The binder, an antibody Fv, covers an edge strand of its target, an acylphosphatase from a Vulcanimicrobiota bacterium, along with the loop leading into that strand and parts of a neighbouring helix and strand.

Target sequence: MRERRNVRIRGGVQGVFFRATVRRIASRYDVHGFVRNVGTDVVEIEAEGAAEVVNAFIADVLAHPPPGARIDDLRSEAVAVLRETGFCVKADLRMRAGE

Starting design: VH: QVQLVQSGAEVKKPGSSVKVSCKASGGTSYGRYIGWVRQAPGQGLEWVGSVDADDGETNYARKFQGRVTITADKSSNIAYMELTSLRFEDTAVYYCARVIRLYPSLSSDFYSDIIDVWGQGTTVTVSS VL: QSALTQPPSASGSPGQSVTISCTGTYNDPRYGNLLSWYQQHAGKVPKLMIFEVNKRMSGVPDRFSGSKSGNTASLTVSGLQAEDEADYYCSSAIDPDTPLVFGGGTKLTVL

A model of the two together, with the target as the first chain:
Amino acid sequence: MRERRNVRIRGGVQGVFFRATVRRIASRYDVHGFVRNVGTDVVEIEAEGAAEVVNAFIADVLAHPPPGARIDDLRSEAVAVLRETGFCVKADLRMRAGE
Amino acid sequence: QVQLVQSGAEVKKPGSSVKVSCKASGGTSYGRYIGWVRQAPGQGLEWVGSVDADDGETNYARKFQGRVTITADKSSNIAYMELTSLRFEDTAVYYCARVIRLYPSLSSDFYSDIIDVWGQGTTVTVSS
Amino acid sequence: QSALTQPPSASGSPGQSVTISCTGTYNDPRYGNLLSWYQQHAGKVPKLMIFEVNKRMSGVPDRFSGSKSGNTASLTVSGLQAEDEADYYCSSAIDPDTPLVFGGGTKLTVL
């Protein structure tokens, strides 16, 4: 079954090639979507594909962060399927308290 | 890439205290949340507690309340677990653990902790 | 004793499937969706195998699968192999003050 998930990884995850690492890992999976920085301490991933493939991709990211990265917490939820193709790095999203 | 290296084995008498150290290496830090798990000989895994290295807030399993102190020193990248008033049943291997906090939604206030990196373990033997 | 109850042992022959159960007593049943499984070979440190019921960690063979029905989670090992002989622990939060507790463990024997 096709599923799309939004995943937010918080920690020391910016300025350590985390997005490049995620994009590289994504190239080994049939997943589509994006990765981007959010605020100062979050990497956001949206990944779409077969549910078991999306799960494997996220688990691979969790298991193989780039050197220097620190993962403190992970938030995840299902979101609406967009039938997107490709996996890209998106422009940073600036977040403020209360957004 | 992160390795958690613990201090060496300890032999202690009943009523004494033990302090086990845990240092992260091969990376930048032991993470934000550092936990401790013990395993008595032939027994299962038992959660001892954790500390938030950023603010010092602790969470101790009820069984250890009043006897355990878990601390983290961000400047040295070392965490400690101290267990006091030792008893024979405290004989165990004590593992430090890097903890990741999982939330089931983007807005959830509730979570569960998982352990992604384990230290090698420190054997603490309590004997007369 | 534990808020997570596992059978103390399970066994199967090579090539068979074995299922290990973990039944939780949760203050909020939504905690059952955050259940994890750990494997520990004799004399070794434990290893996270599965988180959030059914999400395999990287490097874990796909013959390991997780599921749940109500407050009972299951770890299924299909195509059982000799190296699967180990102790298996489920873990989960129980309430806001207890973000991690382990089940009593299940010793899996390969016959």

All structures and binding outcomes here come from computation, not experiment. Numbering is sequential along each chain, and binder residues are marked heavy or light. Each candidate is compared with the reference, the best design so far, beginning with the starting design.

## Candidate 1

Heavy Tyr33 rests against target Asp72. Heavy Arg101, in CDR-H3, touches target Asp73 and forms backbone hydrogen bonds with Asp72 and Leu74. How do heavy Tyr33Ser and Arg101Tyr affect predicted recognition?

Result: Predicted recognition suffers badly. Heavy Ser33 has no stable contact, while Tyr101 keeps the backbone bonds. Losing the ring at 33, the positive charge beside two target aspartates, or both may be responsible.

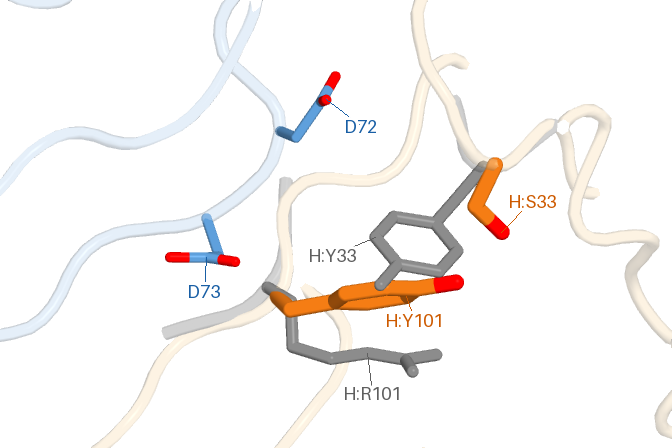
Heavy Tyr33Ser and Arg101Tyr near target Asp72 and Asp73, with old side chains gray, new ones orange and target residues blue. The close-ups each come from a single predicted structure, whose polar contacts are dashed; some don't hold up in repeat predictions, and the text doesn't count them.

## Candidate 2

Heavy Ser105 pairs backbones with target Ser76. Heavy Leu106 lies against target Asn6, Arg8, Arg75 and Glu77. Are heavy Ser105Asp and Leu106Phe deleterious to modelled binding?

Result: Yes, they are predicted to be deleterious. Heavy Phe106 keeps the leucine's contacts and adds target Ser76. Heavy Asp105 shifts its backbone bond to target Arg75 and approaches Glu77, so charge repulsion may contribute.

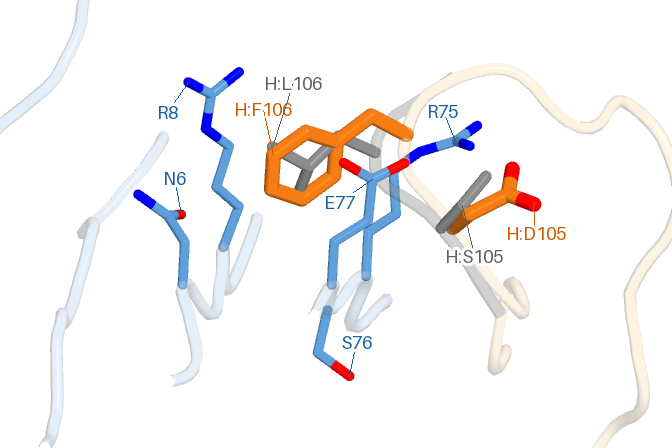
Heavy Ser105Asp and Leu106Phe with target Asn6, Arg8 and Arg75 to Glu77.

## Candidate 3

Neither heavy Asp55, in CDR-H2, nor light Pro29, in CDR-L1, makes lasting contact with the target. Does the variant with heavy Asp55Ser and light Pro29Val retain, exceed or fall short of the reference's predicted binding?

Result: It exceeds it in the model and becomes the reference. Neither new residue makes lasting contact either, leaving the gain unexplained.

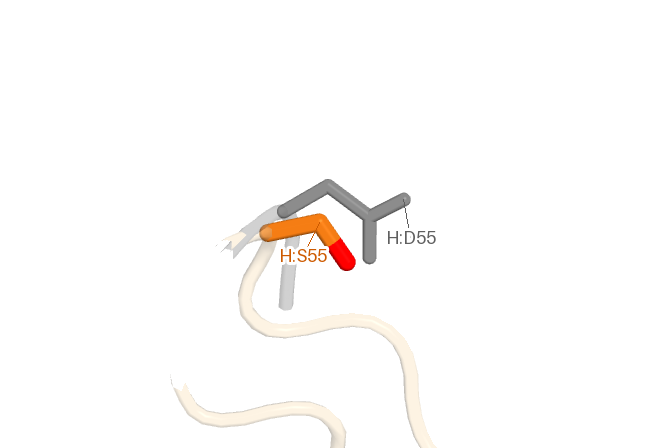
Heavy Asp55Ser, with no target residue close enough to draw.

## Candidate 4

Heavy Leu106 spans two target strands, and heavy Ser108 hydrogen-bonds through its backbone to target Arg75. Up, down or flat: where do heavy Leu106Ile and Ser108Met send computed binding?

Result: Computed binding goes down. The backbone bonds survive, but heavy Ile106 loses target Asn6, and Met108 adds bulk without new contacts. This pair alone cannot show which matters.

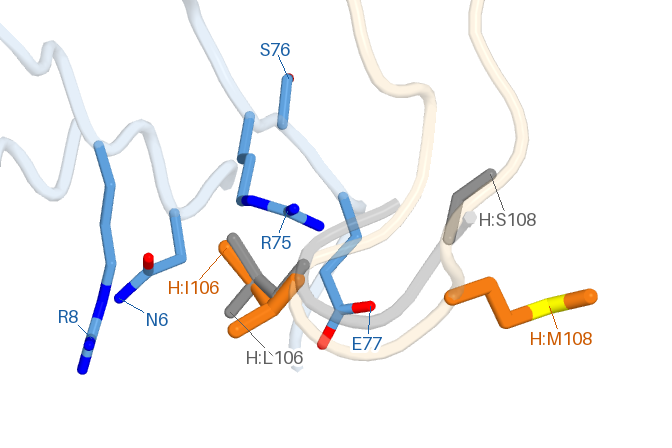
Heavy Leu106Ile and Ser108Met with target Asn6, Arg8 and Arg75 to Glu77.

## Candidate 5

Heavy Arg101 sits against target Asp73, and heavy Leu106 against Asn6, Arg8, Arg75 and Glu77. What do heavy Arg101Leu and Leu106Gln do to modelled recognition?

Result: Modelled recognition suffers severely, although heavy Gln106 adds hydrogen bonds to target Asn6 and Arg75. Heavy Leu101 keeps the backbone pairing, and heavy Ile100 loses target Leu62. The new bonds may not repay the loss of positive charge at 101 or nonpolar packing at 106.

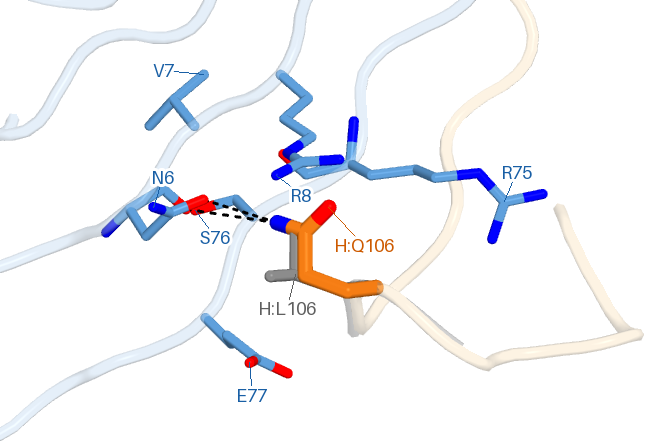
Heavy Leu106Gln with target Asn6 to Arg8 and Arg75 to Glu77.

## Candidate 6

Heavy Gly31, in CDR-H1, only grazes target Arg70. Is heavy Gly31Ile expected to harm binding?

Result: No; it is predicted to be advantageous and joins the reference. Heavy Ile31 still only grazes target Arg70, but heavy Tyr30 now lies against that arginine. Heavy Asp54 loses both a salt bridge to Arg70 and an unfavorable approach to target Asp72, and heavy Ile100 leaves target Leu62. Replacing flexible glycine with a branched residue may reposition the loop.

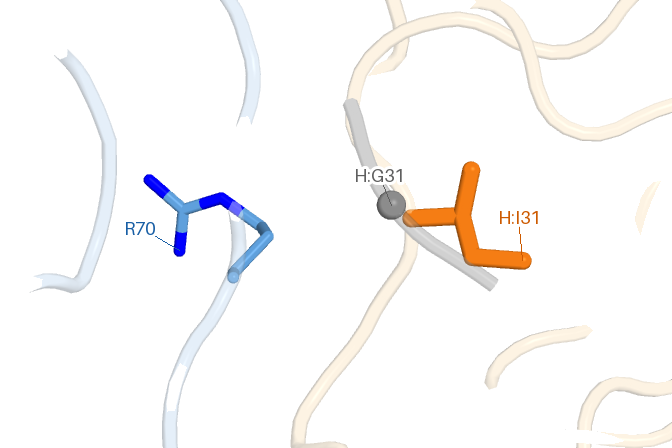
Heavy Gly31Ile near target Arg70.

## Candidate 7

Heavy Ile31 makes only glancing contact with target Arg70. Does heavy Ile31Phe retain, exceed or fall short of the reference's modelled binding?

Result: It is predicted to fall short. The ring gains no contact. Since isoleucine beats both glycine and phenylalanine, a compact branched shape may suit the loop.

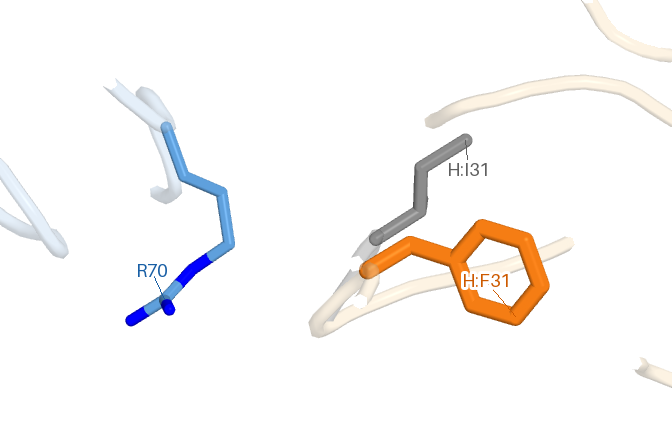
Heavy Ile31Phe near target Arg70.

## Candidate 8

Heavy Gly27 brushes target Gly68, while heavy Tyr30 both lies against and hydrogen-bonds to target Arg70. Is predicted binding up, down or flat with heavy Gly27Asn and Tyr30Asn?

Result: The prediction is down. Heavy Asn27 gains a backbone bond to target Gly68, and Asn30 touches Arg70 without the hydrogen bond. Heavy Arg32 forms a salt bridge with target Asp72 but also nears the like-charged Arg70. Losing an aromatic partner for that arginine may contribute.

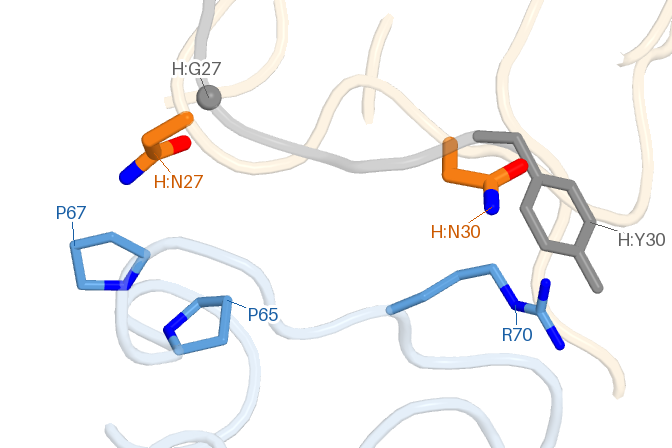
Heavy Gly27Asn and Tyr30Asn with target Pro65, Pro67 and Arg70.

## Candidate 9

Heavy Arg32 leans on target Asp72, and heavy Ser107 skims target Arg75. How does predicted recognition respond to heavy Arg32Asp and Ser107Met?

Result: Predicted recognition suffers greatly, and the binder cannot be placed reliably enough to read its contacts. A negative charge facing target Asp72 is a plausible cause, though the methionine could share responsibility.

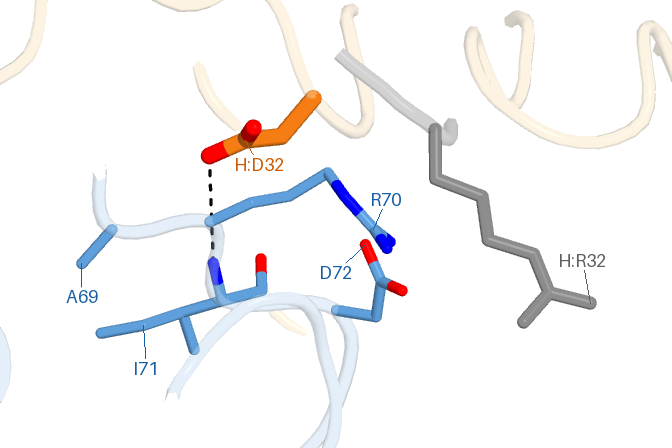
Heavy Arg32Asp with target Ala69 to Asp72.

## Candidate 10

Heavy Ser29 grazes target Arg70. Heavy Tyr103 covers target Asp73 and Arg75 and pairs backbones with Leu74. Are heavy Ser29Pro and Tyr103Asn deleterious in the model?

Result: Yes, the predicted damage is large. Heavy Pro29 has no stable contact, and Asn103 keeps only its backbone bond. Heavy Thr28 and Tyr33 gain contacts, but Leu106 loses its backbone bonds and target Asn6. Removing the ring may loosen CDR-H3, and proline may also distort CDR-H1.

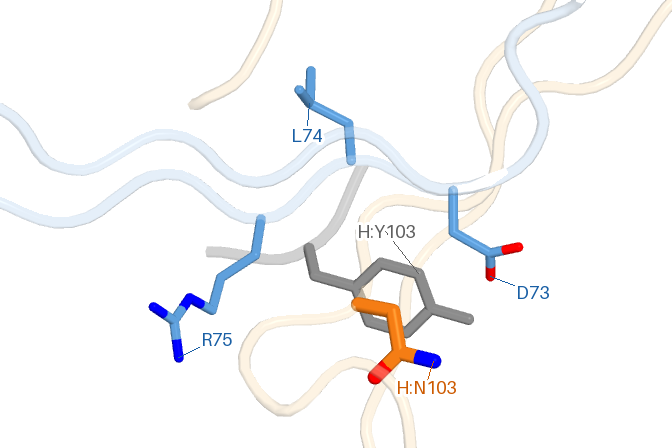
Heavy Tyr103Asn with target Asp73, Leu74 and Arg75.

## Candidate 11

In CDR-H3, heavy Val99 just brushes target Asp72, and heavy Asp113 has no lasting target contact. Does the variant with heavy Val99Leu and Asp113Tyr retain, exceed or fall short of the reference's computed binding?

Result: It is computed to exceed it, and both substitutions are carried forward. Neither adds a direct contact, but heavy Tyr33 gains a hydrogen bond to target Asp73, and heavy Leu106 reaches target Ser76. The pair may act by adjusting how the loop sits.

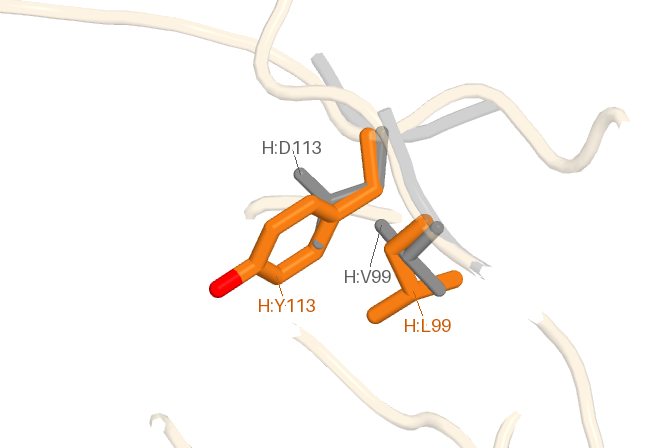
Heavy Val99Leu and Asp113Tyr, with no target residue close enough to draw.

## Candidate 12

Heavy Ser29 skims target Gly68, Ala69 and Arg70, and heavy Arg101 rests against target Asp73. Do heavy Ser29Gln and Arg101Thr move modelled binding up, down or not at all?

Result: Modelled binding goes down, although heavy Gln29 hydrogen-bonds to target Arg70 and the backbones of Gly12 and Gly68. Heavy Thr101 keeps the strand pairing, while heavy Tyr33 loses its bond to target Asp73. Losing the arginine's charge again seems a likely factor.

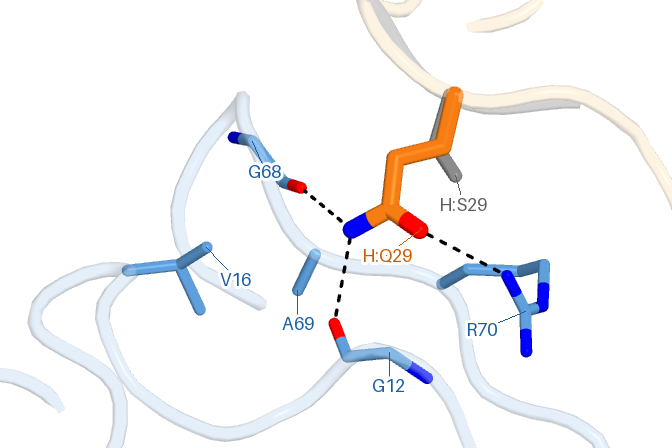
Heavy Ser29Gln with target Gly12, Val16 and Gly68 to Arg70.

## Candidate 13

Heavy Leu106 now touches target Asn6, Arg8, Arg75, Ser76 and Glu77. What effect does heavy Leu106Ile alone have on predicted recognition?

Result: Predicted recognition looks essentially the same, so the reference stays. Isoleucine loses target Asn6 and Ser76 but keeps the other contacts and backbone bonds, which apparently suffice. This points toward heavy Ser108Met as the problem in candidate 4, although the reference has since changed.

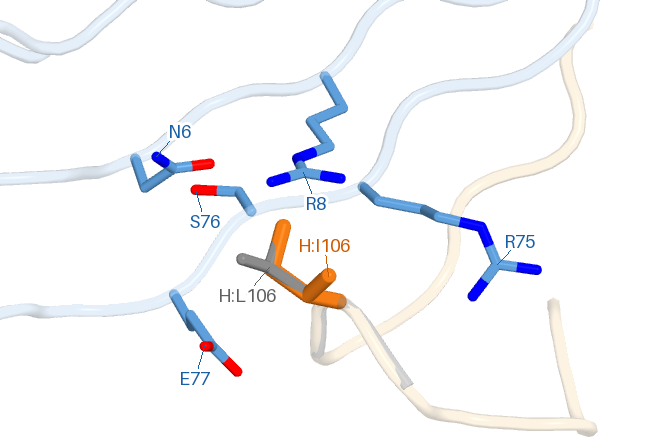
Heavy Leu106Ile with target Asn6, Arg8 and Arg75 to Glu77.

## Candidate 14

The ring of heavy Tyr103 lies over target Asp73 and Arg75. Is heavy Tyr103Trp deleterious to expected binding?

Result: No, it is predicted to be neutral, and tyrosine stays. Tryptophan keeps target Arg75 and the Leu74 backbone bond, and hydrogen-bonds to Asp73. Heavy Arg101 gains a salt bridge to that aspartate, while heavy Tyr33 loses its bond there. Either ring seems able to cover the strand.

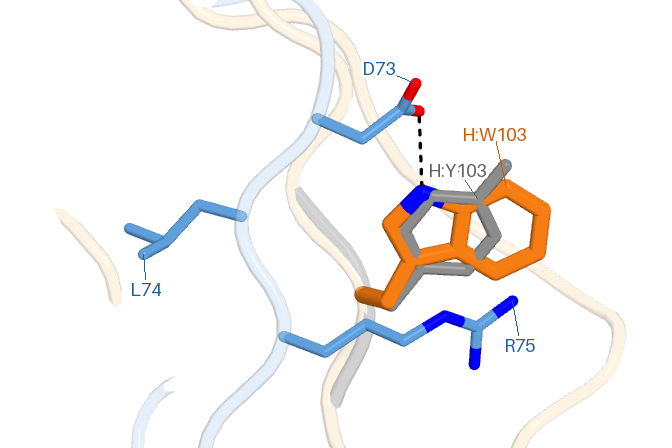
Heavy Tyr103Trp with target Asp73, Leu74 and Arg75.

## Candidate 15

Heavy Ser105 now only brushes target Arg75, Ser76 and Glu77. Does heavy Ser105Asn retain, exceed or fall short of the reference's predicted binding?

Result: It retains it in the model and is not adopted. Asparagine bonds through its backbone to target Arg75 and touches Glu77, much as aspartate does in candidate 2. Its lack of charge may be why it is tolerated.

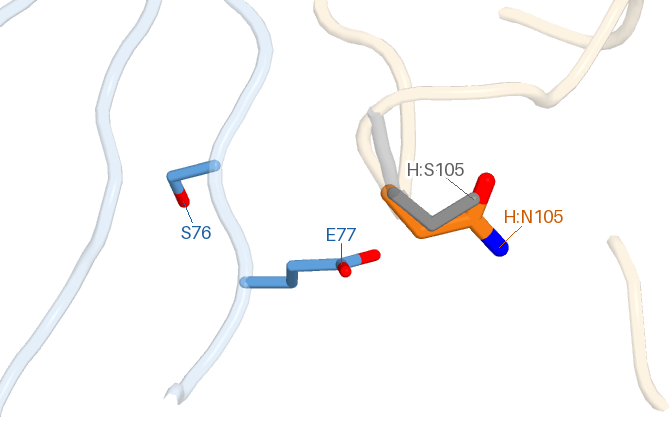
Heavy Ser105Asn with target Ser76 and Glu77.

## Candidate 16

Heavy Tyr30 lies against target Arg70, and heavy Leu106 against Asn6, Arg8 and Arg75 to Glu77. Up, down or flat: how do heavy Tyr30Arg and Leu106Phe affect computed binding?

Result: Computed binding goes down. Heavy Arg30 puts a positive charge beside target Arg70, a likely source of repulsion. Heavy Phe106 keeps the leucine's contacts, but it appears only in losing pairs, so its own effect is unresolved.

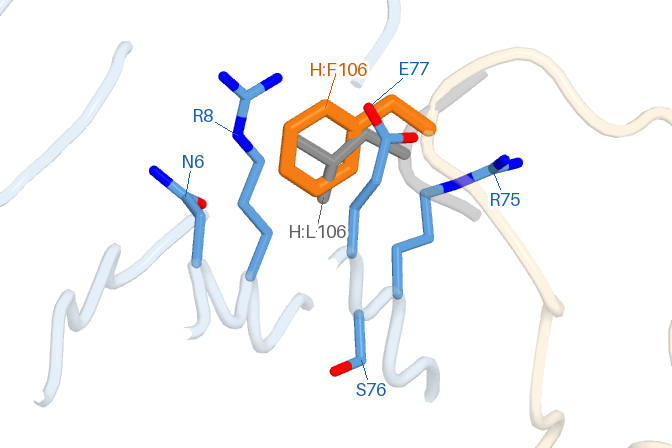
Heavy Leu106Phe with target Asn6, Arg8 and Arg75 to Glu77.

## What the predictions favor

The best design is candidate 11, carrying heavy Gly31Ile, Asp55Ser, Val99Leu and Asp113Tyr, plus light Pro29Val. It is predicted to bind far better than the starting design, with a confidently modelled interface.

Final design: VH: QVQLVQSGAEVKKPGSSVKVSCKASGGTSYIRYIGWVRQAPGQGLEWVGSVDADSGETNYARKFQGRVTITADKSSNIAYMELTSLRFEDTAVYYCARLIRLYPSLSSDFYSYIIDVWGQGTTVTVSS VL: QSALTQPPSASGSPGQSVTISCTGTYNDVRYGNLLSWYQQHAGKVPKLMIFEVNKRMSGVPDRFSGSKSGNTASLTVSGLQAEDEADYYCSSAIDPDTPLVFGGGTKLTVL

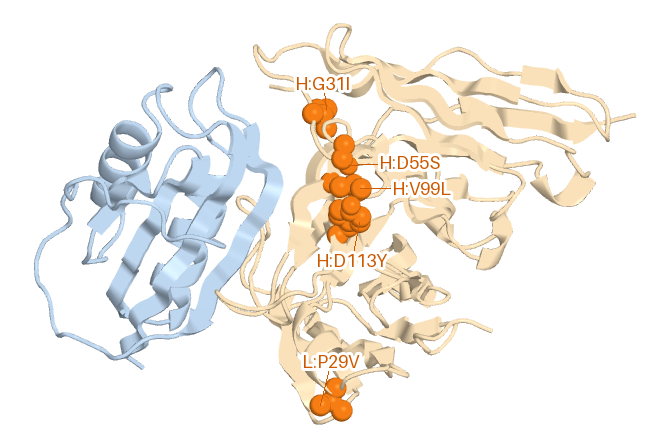
The final complex, with the target pale blue, the binder pale orange and side chains that differ from the start as orange spheres.

The predictions favor a CDR-H3 that pairs with the target's edge strand through the backbones of heavy 101 and 103, with heavy Ile100 and Leu102 against target Ile71 and Leu74. They favor arginine at heavy 101 beside target Asp73, an aromatic ring at 103, leucine or isoleucine at 106, and small uncharged residues at 105 and probably 108.

In CDR-H1, they favor heavy Tyr30 against target Arg70, isoleucine at 31, and Arg32 and Tyr33 by target Asp72. Light Phe51, Lys55 and Arg56 meet target Leu62, Asn55 and Glu52 respectively, but their preferences are untested.

The predictions argue against acids facing target Asp72 or Glu77, a positive charge at heavy 30, and trading interface rings for small polar residues, though this evidence comes from paired substitutions. Extra hydrogen bonds do not guarantee improvement. Every predicted gain comes from positions with little or no direct contact, while the residues that carry the interface are kept.